Student: The target is a bacterial HTH arsR-type domain-containing protein, with this sequence: MQARATGPTIDDVFHALGDPTRRAIVERLSQRPESMSDLAAPFDMSLAAVGQHVQVLERSGLVRTEKIGRTRTCEINPLGMALARQWLEARRRLWETRFDRLADFLGENEDGAD

The starting design is a 122-residue nanobody: QVQLQESGGGLVQAGGSLRLSCAASGTISIDDVMGWYRQAPGKEREFVATILTNGEKLYADSVKGRFTISRDNAKNTVYLQMNSLKPEDTAVYYCAVVRPTYSLSLDNPHYWGQGTQVTVSS

Predicted structure:
Amino acid sequence: MQARATGPTIDDVFHALGDPTRRAIVERLSQRPESMSDLAAPFDMSLAAVGQHVQVLERSGLVRTEKIGRTRTCEINPLGMALARQWLEARRRLWETRFDRLADFLGENEDGAD
Amino acid sequence: QVQLQESGGGLVQAGGSLRLSCAASGTISIDDVMGWYRQAPGKEREFVATILTNGEKLYADSVKGRFTISRDNAKNTVYLQMNSLKPEDTAVYYCAVVRPTYSLSLDNPHYWGQGTQVTVSS
Repeated sequence: MQARATGPTIDDVFHALGDPTRRAIVERLSQRPESMSDLAAPFDMSLAAVGQHVQVLERSGLVRTEKIGRTRTCEINPLGMALARQWLEARRRLWETRFDRLADFLGENEDGAD
Repeated sequence: QVQLQESGGGLVQAGGSLRLSCAASGTISIDDVMGWYRQAPGKEREFVATILTNGEKLYADSVKGRFTISRDNAKNTVYLQMNSLKPEDTAVYYCAVVRPTYSLSLDNPHYWGQGTQVTVSS
């Protein structure tokens, strides 16, 4: 059984961010929420094409959208972004611990500090 | 297998305070994220608050400034201090765990407690 049954995975996040347009969308939305039409303008893309990118970002949990009247507003999903950030930070801490132990071992050909 | 036990619910008048506790037992991963959710009658379950492993706290907009989450890692316990309670805070409050190795969504916790009723009278 796969762990994927209950929501997006880190694989979904990396897939979503593997596209330069989607990274640029995330960078803009990190500053403020924007409508779909405002997002489309700087990319010289149709509203439909930008919508497909936003849908991928939404399914990954990094972005959320809300329809207010006839306008669809996009913004960073702070809950999804925070957990992805925690996942990456936890991996960094594990690697730092492993490197510290390796450096101690390699810096000493014996027990003790060198 | 994670088991969650909430406590601290009850009846309180508007403007009052309650403190909820949730103790986790069983197989707890260091990456697990504990949080609080609530479900009012006739409504969908919604996120209330969580505390990340680095200590960062996240809150639903509706409770910011009134609720405070905290954690005792030694006891695998999280707390929710609820101040300035309003009748719209009336709900069953659930403790929940998100296990990031399963998924990265705080919207879909993987383990749930039984819930504790909080009722705020006007």

How does it sit on the target?

Tutor: The prediction finds no reliable placement for it. All structures and outcomes here are computed, not measured in an assay. Residues are numbered sequentially along each chain, without an antibody scheme, and each candidate is compared with the parent sequence, the best design so far.

Student: Then L58, in the binder's CDR2, has no dependable contacts. Claim: L58W makes a better binder. Agree or disagree?

Tutor: Disagree; it's predicted to be about equal. The placement stays uncertain, and leucine remains.

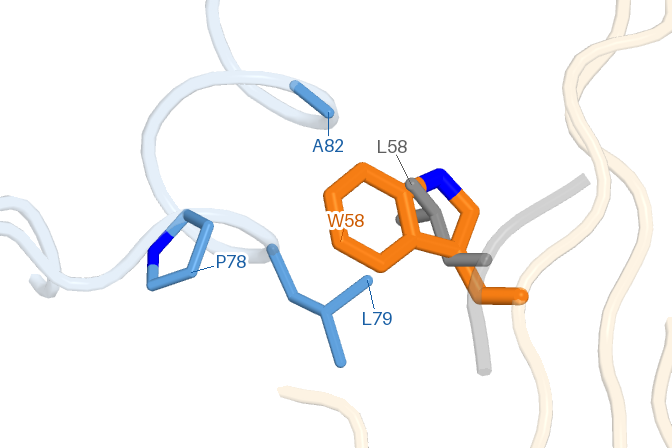
L58W near target P78, L79 and A82, with the old side chain gray, the new one orange and target residues blue. Throughout, dashed lines are the polar contacts of just the one model drawn; only those that persist from model to model count as bonds in the text.

Student: What's the verdict on S105I, in CDR3, where the serine's partners are also unknown?

Tutor: Unfavourable, with weaker predicted binding. Neither version docks convincingly, so contacts can't explain it.

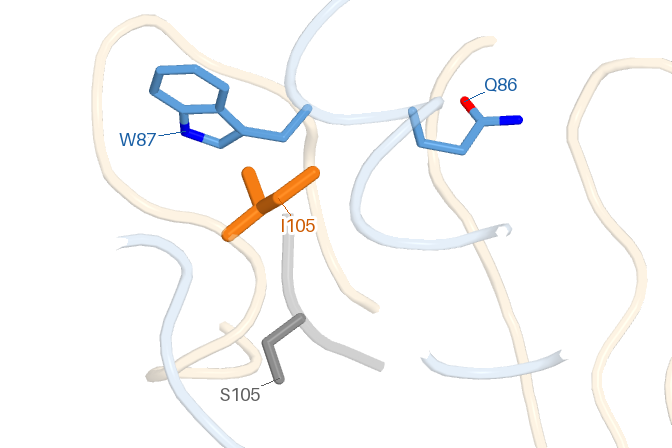
S105I near target Q86 and W87, with the old binder laid onto the new pose.

Student: CDR3's P100 has no assignable contacts either. Good or bad for binding: P100L?

Tutor: Good, by prediction, and this becomes the parent sequence. The nanobody now takes a defined position, with L100 against target L83, Q86 and W87. Leucine probably supplies a hydrophobic anchor on this helix, though removing proline may also free the loop.

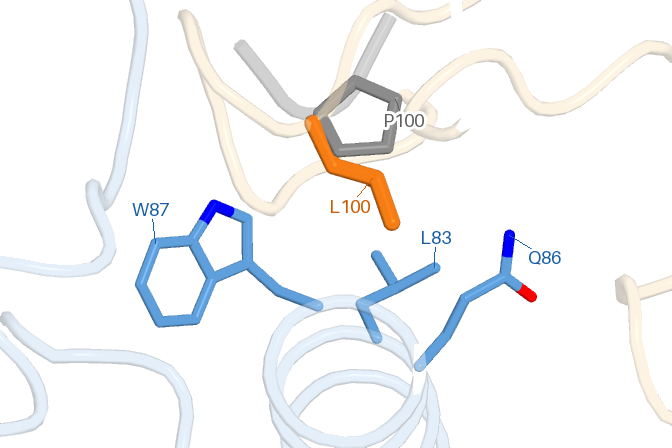
P100L with target L83, Q86 and W87.

Student: Summarise the consequence of L100E, which replaces that same leucine.

Tutor: Greatly reduced binding in the model. The defined placement disappears, plausibly because a carboxylate is costly to bury beside target L83 and W87.

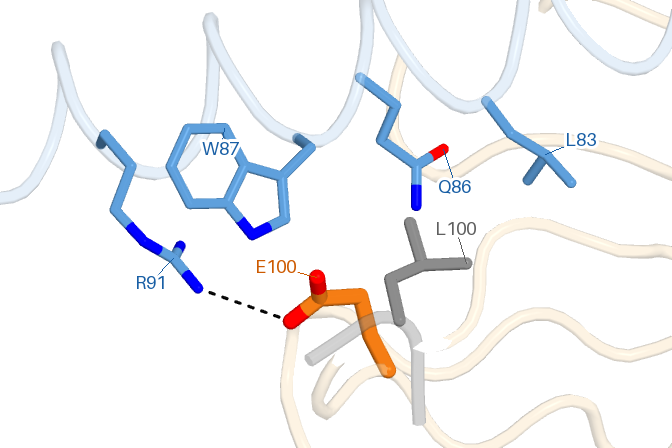
L100E with target L83, Q86, W87 and R91.

Student: In CDR1, D31 forms a salt bridge with target R91. Suppose I claim D31F binds better. Do you agree?

Tutor: No, it's predicted to bind worse. The ring lies against target W87, A90, R91 and L94, but that packing apparently doesn't repay the lost charge pair.

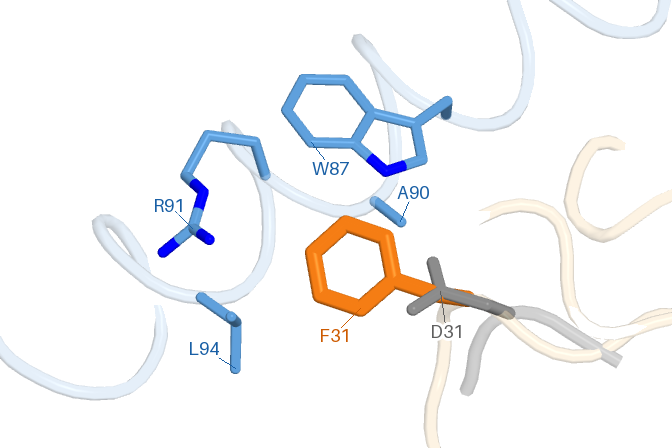
D31F among target W87, A90, R91 and L94.

Student: T101, in CDR3, only grazes target W87. What's the verdict on T101S?

Tutor: Neutral, with predicted binding about unchanged, so threonine stays. Serine grazes W87 too, and binder N108 gains a hydrogen bond to target T6. Threonine's methyl group seems to contribute little.

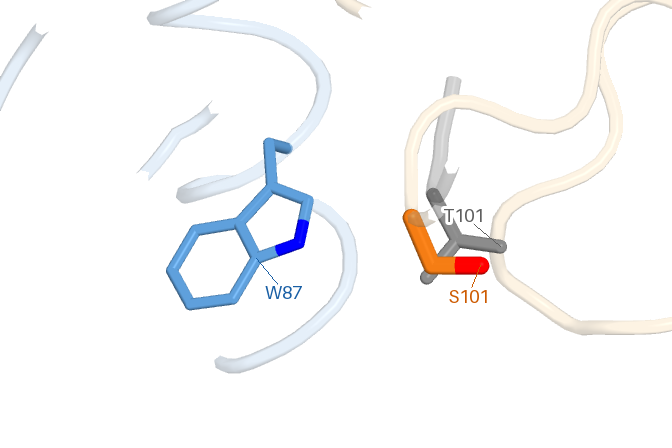
T101S beside target W87.

Student: CDR2's N54 just brushes target R85. Is N54D good or bad?

Tutor: Neither, in the prediction. Aspartate makes a salt bridge with R85, but the attraction may only offset the cost of pulling water away from the charges.

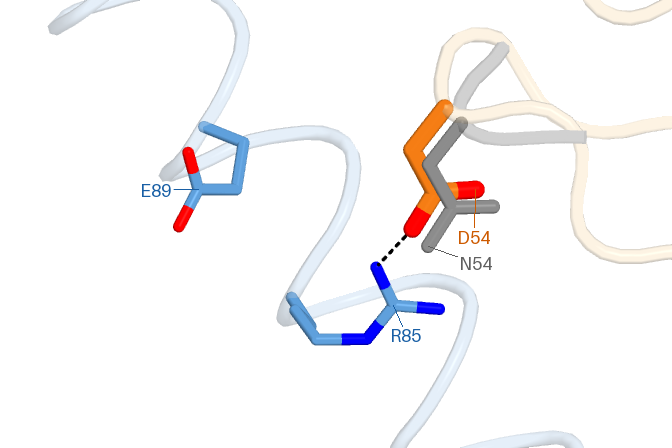
N54D with target R85 and E89.

Student: So asparagine remains, still brushing R85. How would you summarise N54Q?

Tutor: Essentially unaltered computed binding, and it isn't kept. Glutamine rests against target E89 and hydrogen bonds to it, while binder I30 gains contact with target R93. Position 54 seems to accept several polar side chains without much preference.

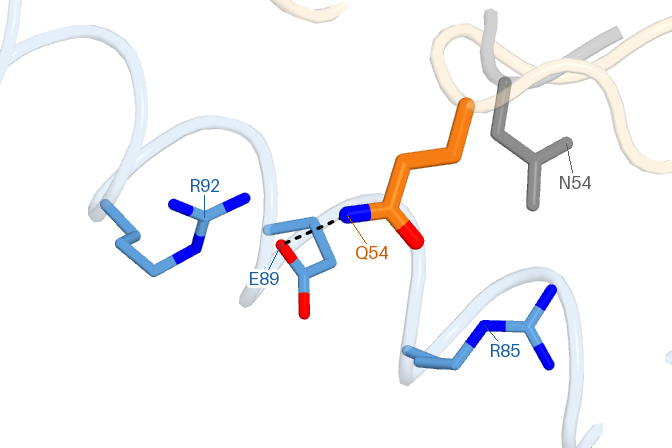
N54Q with target R85, E89 and R92.

Student: Back to binder D31 and its bridge to target R91. Claim: D31Y beats the parent sequence. Agree or disagree?

Tutor: Disagree; modelled binding is worse. Tyrosine meets target W87, A90 and R91, and even hydrogen bonds to that arginine. With both aromatic replacements falling short, the negative charge is probably what matters.

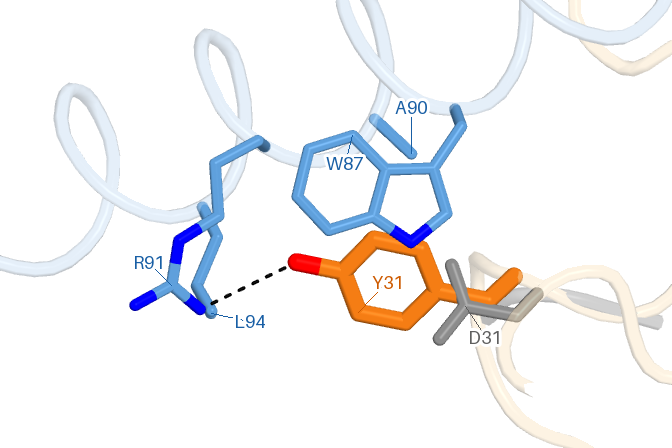
D31Y among target W87, A90, R91 and L94.

Student: Binder S105 now sits at the fringe of target P8 and L83. Your verdict on S105Y?

Tutor: Strongly unfavourable, with far weaker predicted binding. The nanobody no longer has a reliable placement. Isoleucine also does worse in the starting design, so this loop position may have little room for bulk.

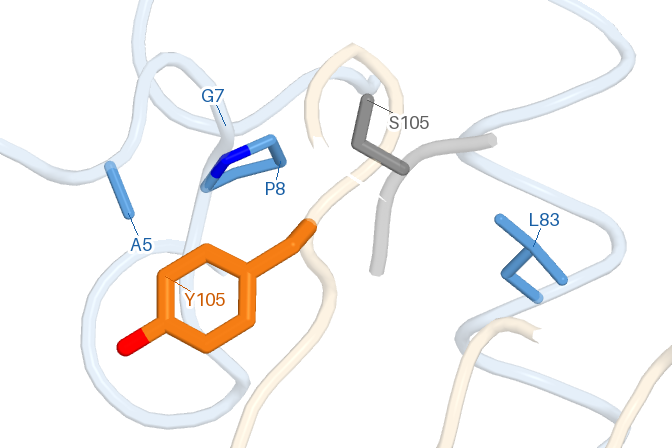
S105Y with target A5, G7, P8 and L83.

Student: In the current parent sequence, L58 makes slight contact with target L79. Good or bad here: L58W?

Tutor: Good, the prediction says, and it's carried forward. Tryptophan spreads over target P78, L79 and A82, and binder S103 gains a hydrogen bond to the backbone of target P8. The same replacement is neutral in the starting design; presumably the broad ring pays off only once L100 settles the binder in place.

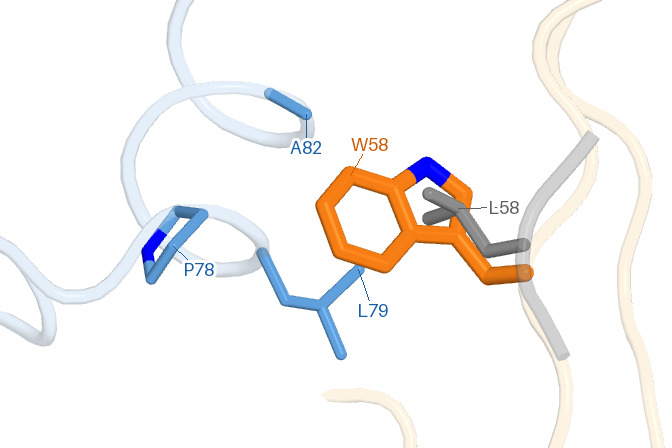
L58W with target P78, L79 and A82.

Student: Summarise T101I, at the binder threonine that skims target W87.

Tutor: Sharply reduced predicted binding. Isoleucine still only skims W87. Binder D31 gains contact with target A90, but binder I30 leaves target L94, and S103 loses its bond to target P8. Since serine is tolerated, the larger, nonpolar side chain may be shifting the loop; its own contacts don't explain the drop.

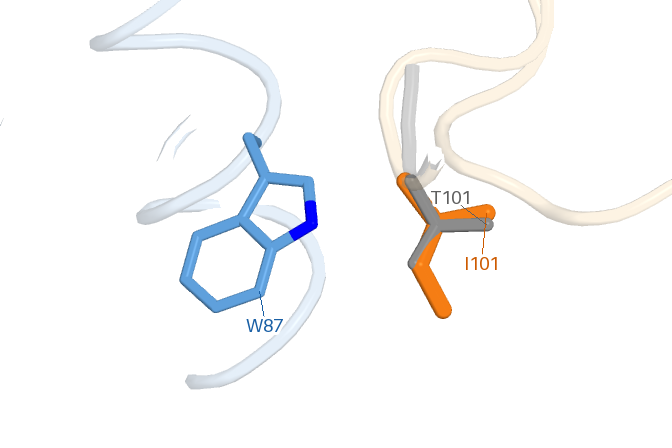
T101I beside target W87.

Student: I30, in CDR1, rests on target A90, R93 and L94. I claim I30Y binds better. Agree?

Tutor: Disagree; it's computed to be about equal, and isoleucine stays. Tyrosine keeps A90 and R93, hydrogen bonding to R93 and, through its backbone, to target Q86. However, it gives up L94, and binder L52 comes off Q86, so gains and losses may cancel.

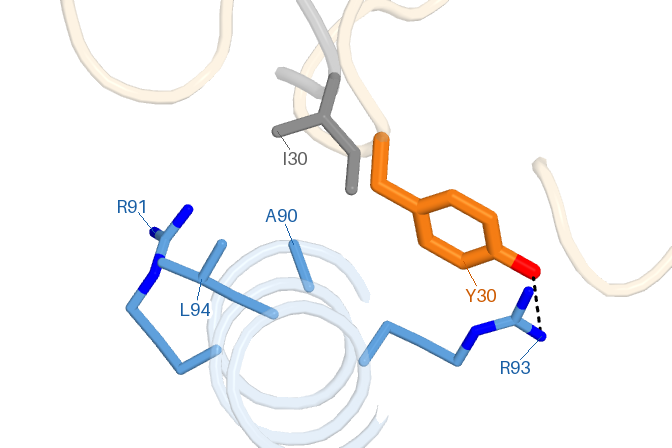
I30Y with target A90, R91, R93 and L94.

Student: What's the verdict on L100S, shrinking the binder leucine that lies against target L83, Q86 and W87?

Tutor: Unfavourable, with much weaker binding expected. Serine hardly reaches Q86 and W87 and misses L83, although binder D31 gains a backbone hydrogen bond to Q86. Together with glutamate's result, this suggests the site needs nonpolar bulk.

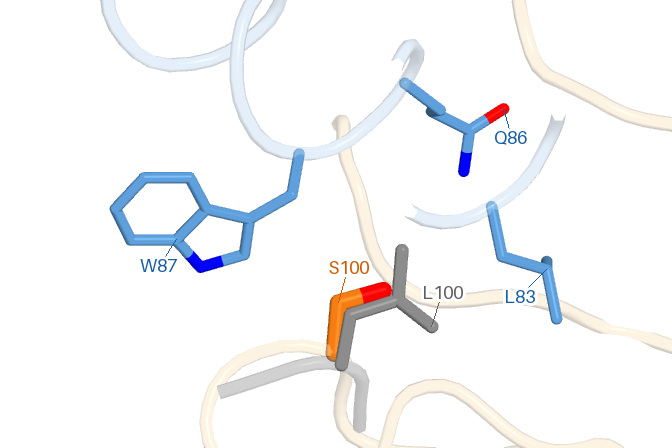
L100S with target L83, Q86 and W87.

Student: CDR2's T53 contacts target Q86 and R93, hydrogen bonding to Q86 through both backbone and side chain. Good or bad: T53D?

Tutor: Good for predicted binding, and it joins the parent sequence. Aspartate keeps the backbone bond and packing with Q86 and forms a salt bridge with target R85. Binder N54 also settles against R85, while binder E56 loses its bridge to that arginine and binder L52 its contact with Q86. Position 53 may simply be the better place from which to pair with R85.

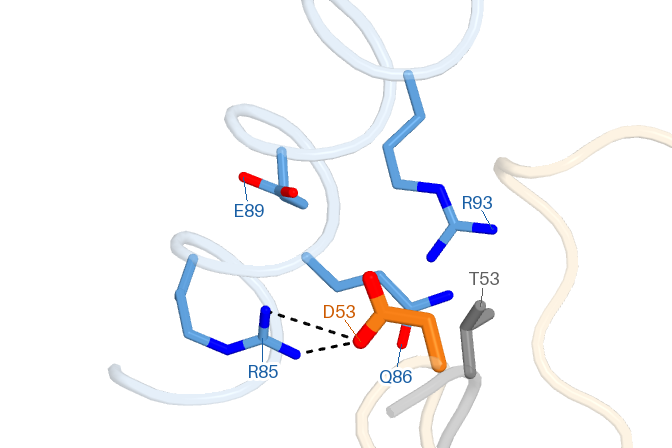
T53D with target R85, Q86, E89 and R93.

Student: Binder I30 now has a backbone hydrogen bond to target Q86, besides touching A90, R93 and L94. Sum up I30V.

Tutor: About the same modelled binding, so the parent sequence stands. Valine retains only the A90 contact, which suggests that the others add little.

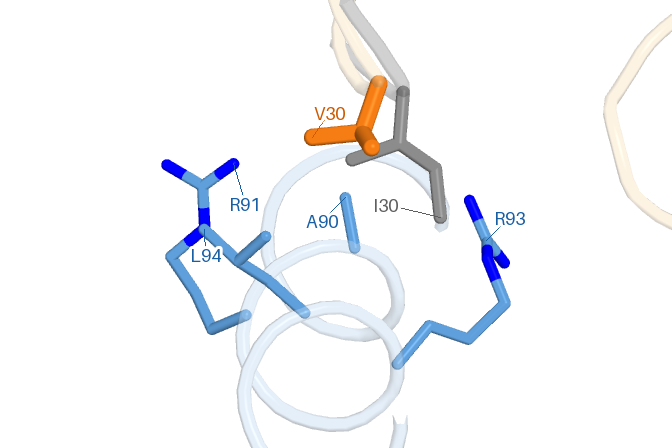
I30V with target A90, R91, R93 and L94.

Student: L106, in CDR3, nestles against target L79 and L83. Claim: the L106S candidate is the better binder. Agree or disagree?

Tutor: Disagree; it's predicted to bind far worse. No trustworthy placement remains. Those leucines probably form a hydrophobic cluster that a small, polar serine can't sustain.

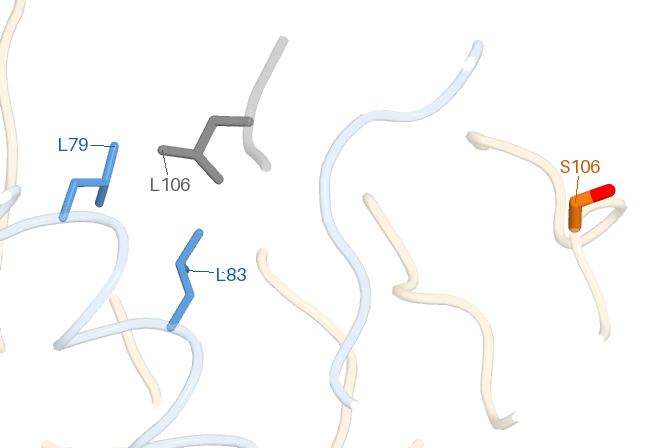
L106S laid onto the earlier design's pose, with target L79 and L83.

Student: Binder D53 pairs with target R85 and holds on to Q86. What's the verdict on D53E?

Tutor: Unfavourable, with weaker computed binding. Glutamate keeps the Q86 contacts but bridges to target R93 instead. Binder E56 regains R85, and binder N54 loses it. The charge is the same, so aspartate's shorter reach likely suits R85 better.

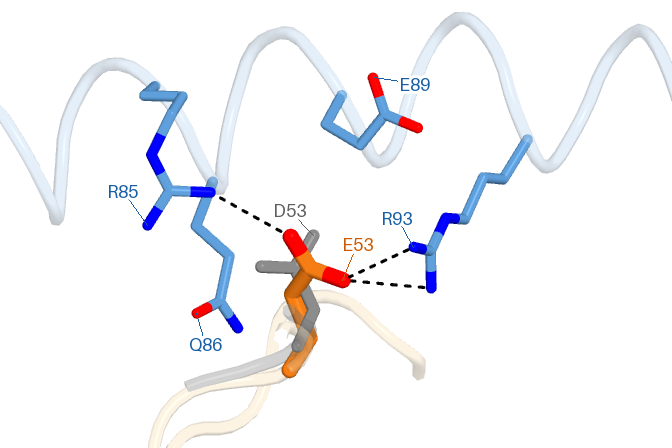
D53E with target R85, Q86, E89 and R93.

Student: CDR3's L104 sits among target T9, I10, L83 and A84, with a backbone-to-backbone hydrogen bond to target P8. Is L104I good or bad?

Tutor: Neither, as predicted binding goes, and leucine stays. Isoleucine preserves all those contacts, while binder W58 picks up target A82 and binder S105 target P8. Either isomer seems to fill the space.

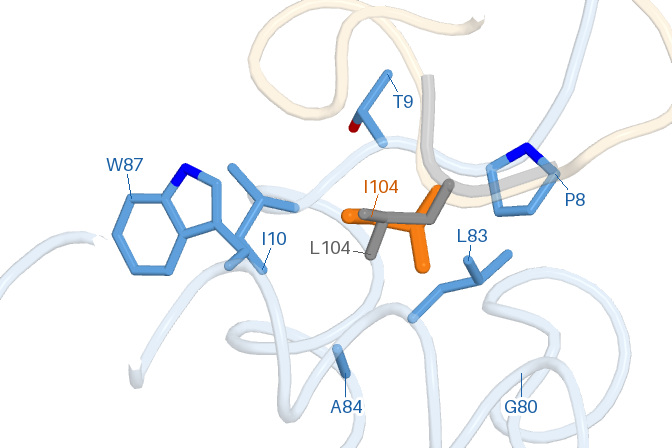
L104I with target P8, T9, I10, G80, L83, A84 and W87.

Student: Which design comes out best overall?

Tutor: The one carrying T53D/L58W/P100L: QVQLQESGGGLVQAGGSLRLSCAASGTISIDDVMGWYRQAPGKEREFVATILDNGEKWYADSVKGRFTISRDNAKNTVYLQMNSLKPEDTAVYYCAVVRLTYSLSLDNPHYWGQGTQVTVSS

It's predicted to bind far better than the starting design, though confidence in its modelled interface is only moderate.

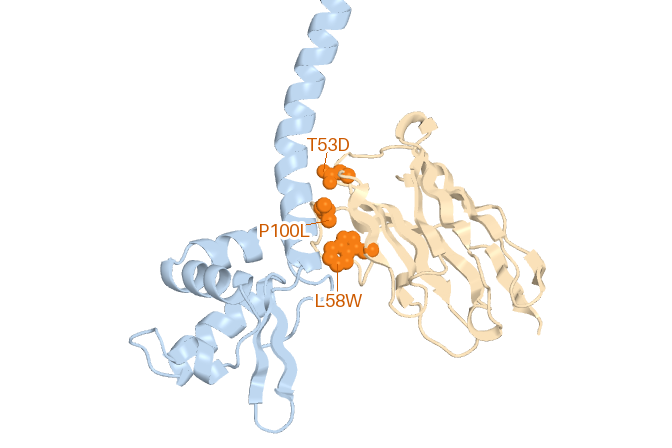
The whole final complex, with the target pale blue, the binder pale orange and the T53D/L58W/P100L side chains as orange spheres.

Student: So what does this target want from a binder?

Tutor: The predictions favour a hydrophobic centre supplied by CDR3: L100 against target L83, Q86 and W87, L106 against target L79 and L83, and leucine or isoleucine at 104, with its backbone bonded to target P8. Once that centre is in place, they favour tryptophan at binder position 58, covering target P78 and L79.

Around it, they favour aspartates facing the target's arginines, D31 for R91 and D53 for R85. Binder positions 30 and 54 are more permissive, and extra hydrogen bonds or a salt bridge there bring no clear predicted gain.

On the binder, they argue against serine or glutamate at 100, serine at 106, aromatic rings at 31, the longer acid at 53, and bulky replacements at 101 or 105, where small polar residues appear to matter despite making little contact with the target.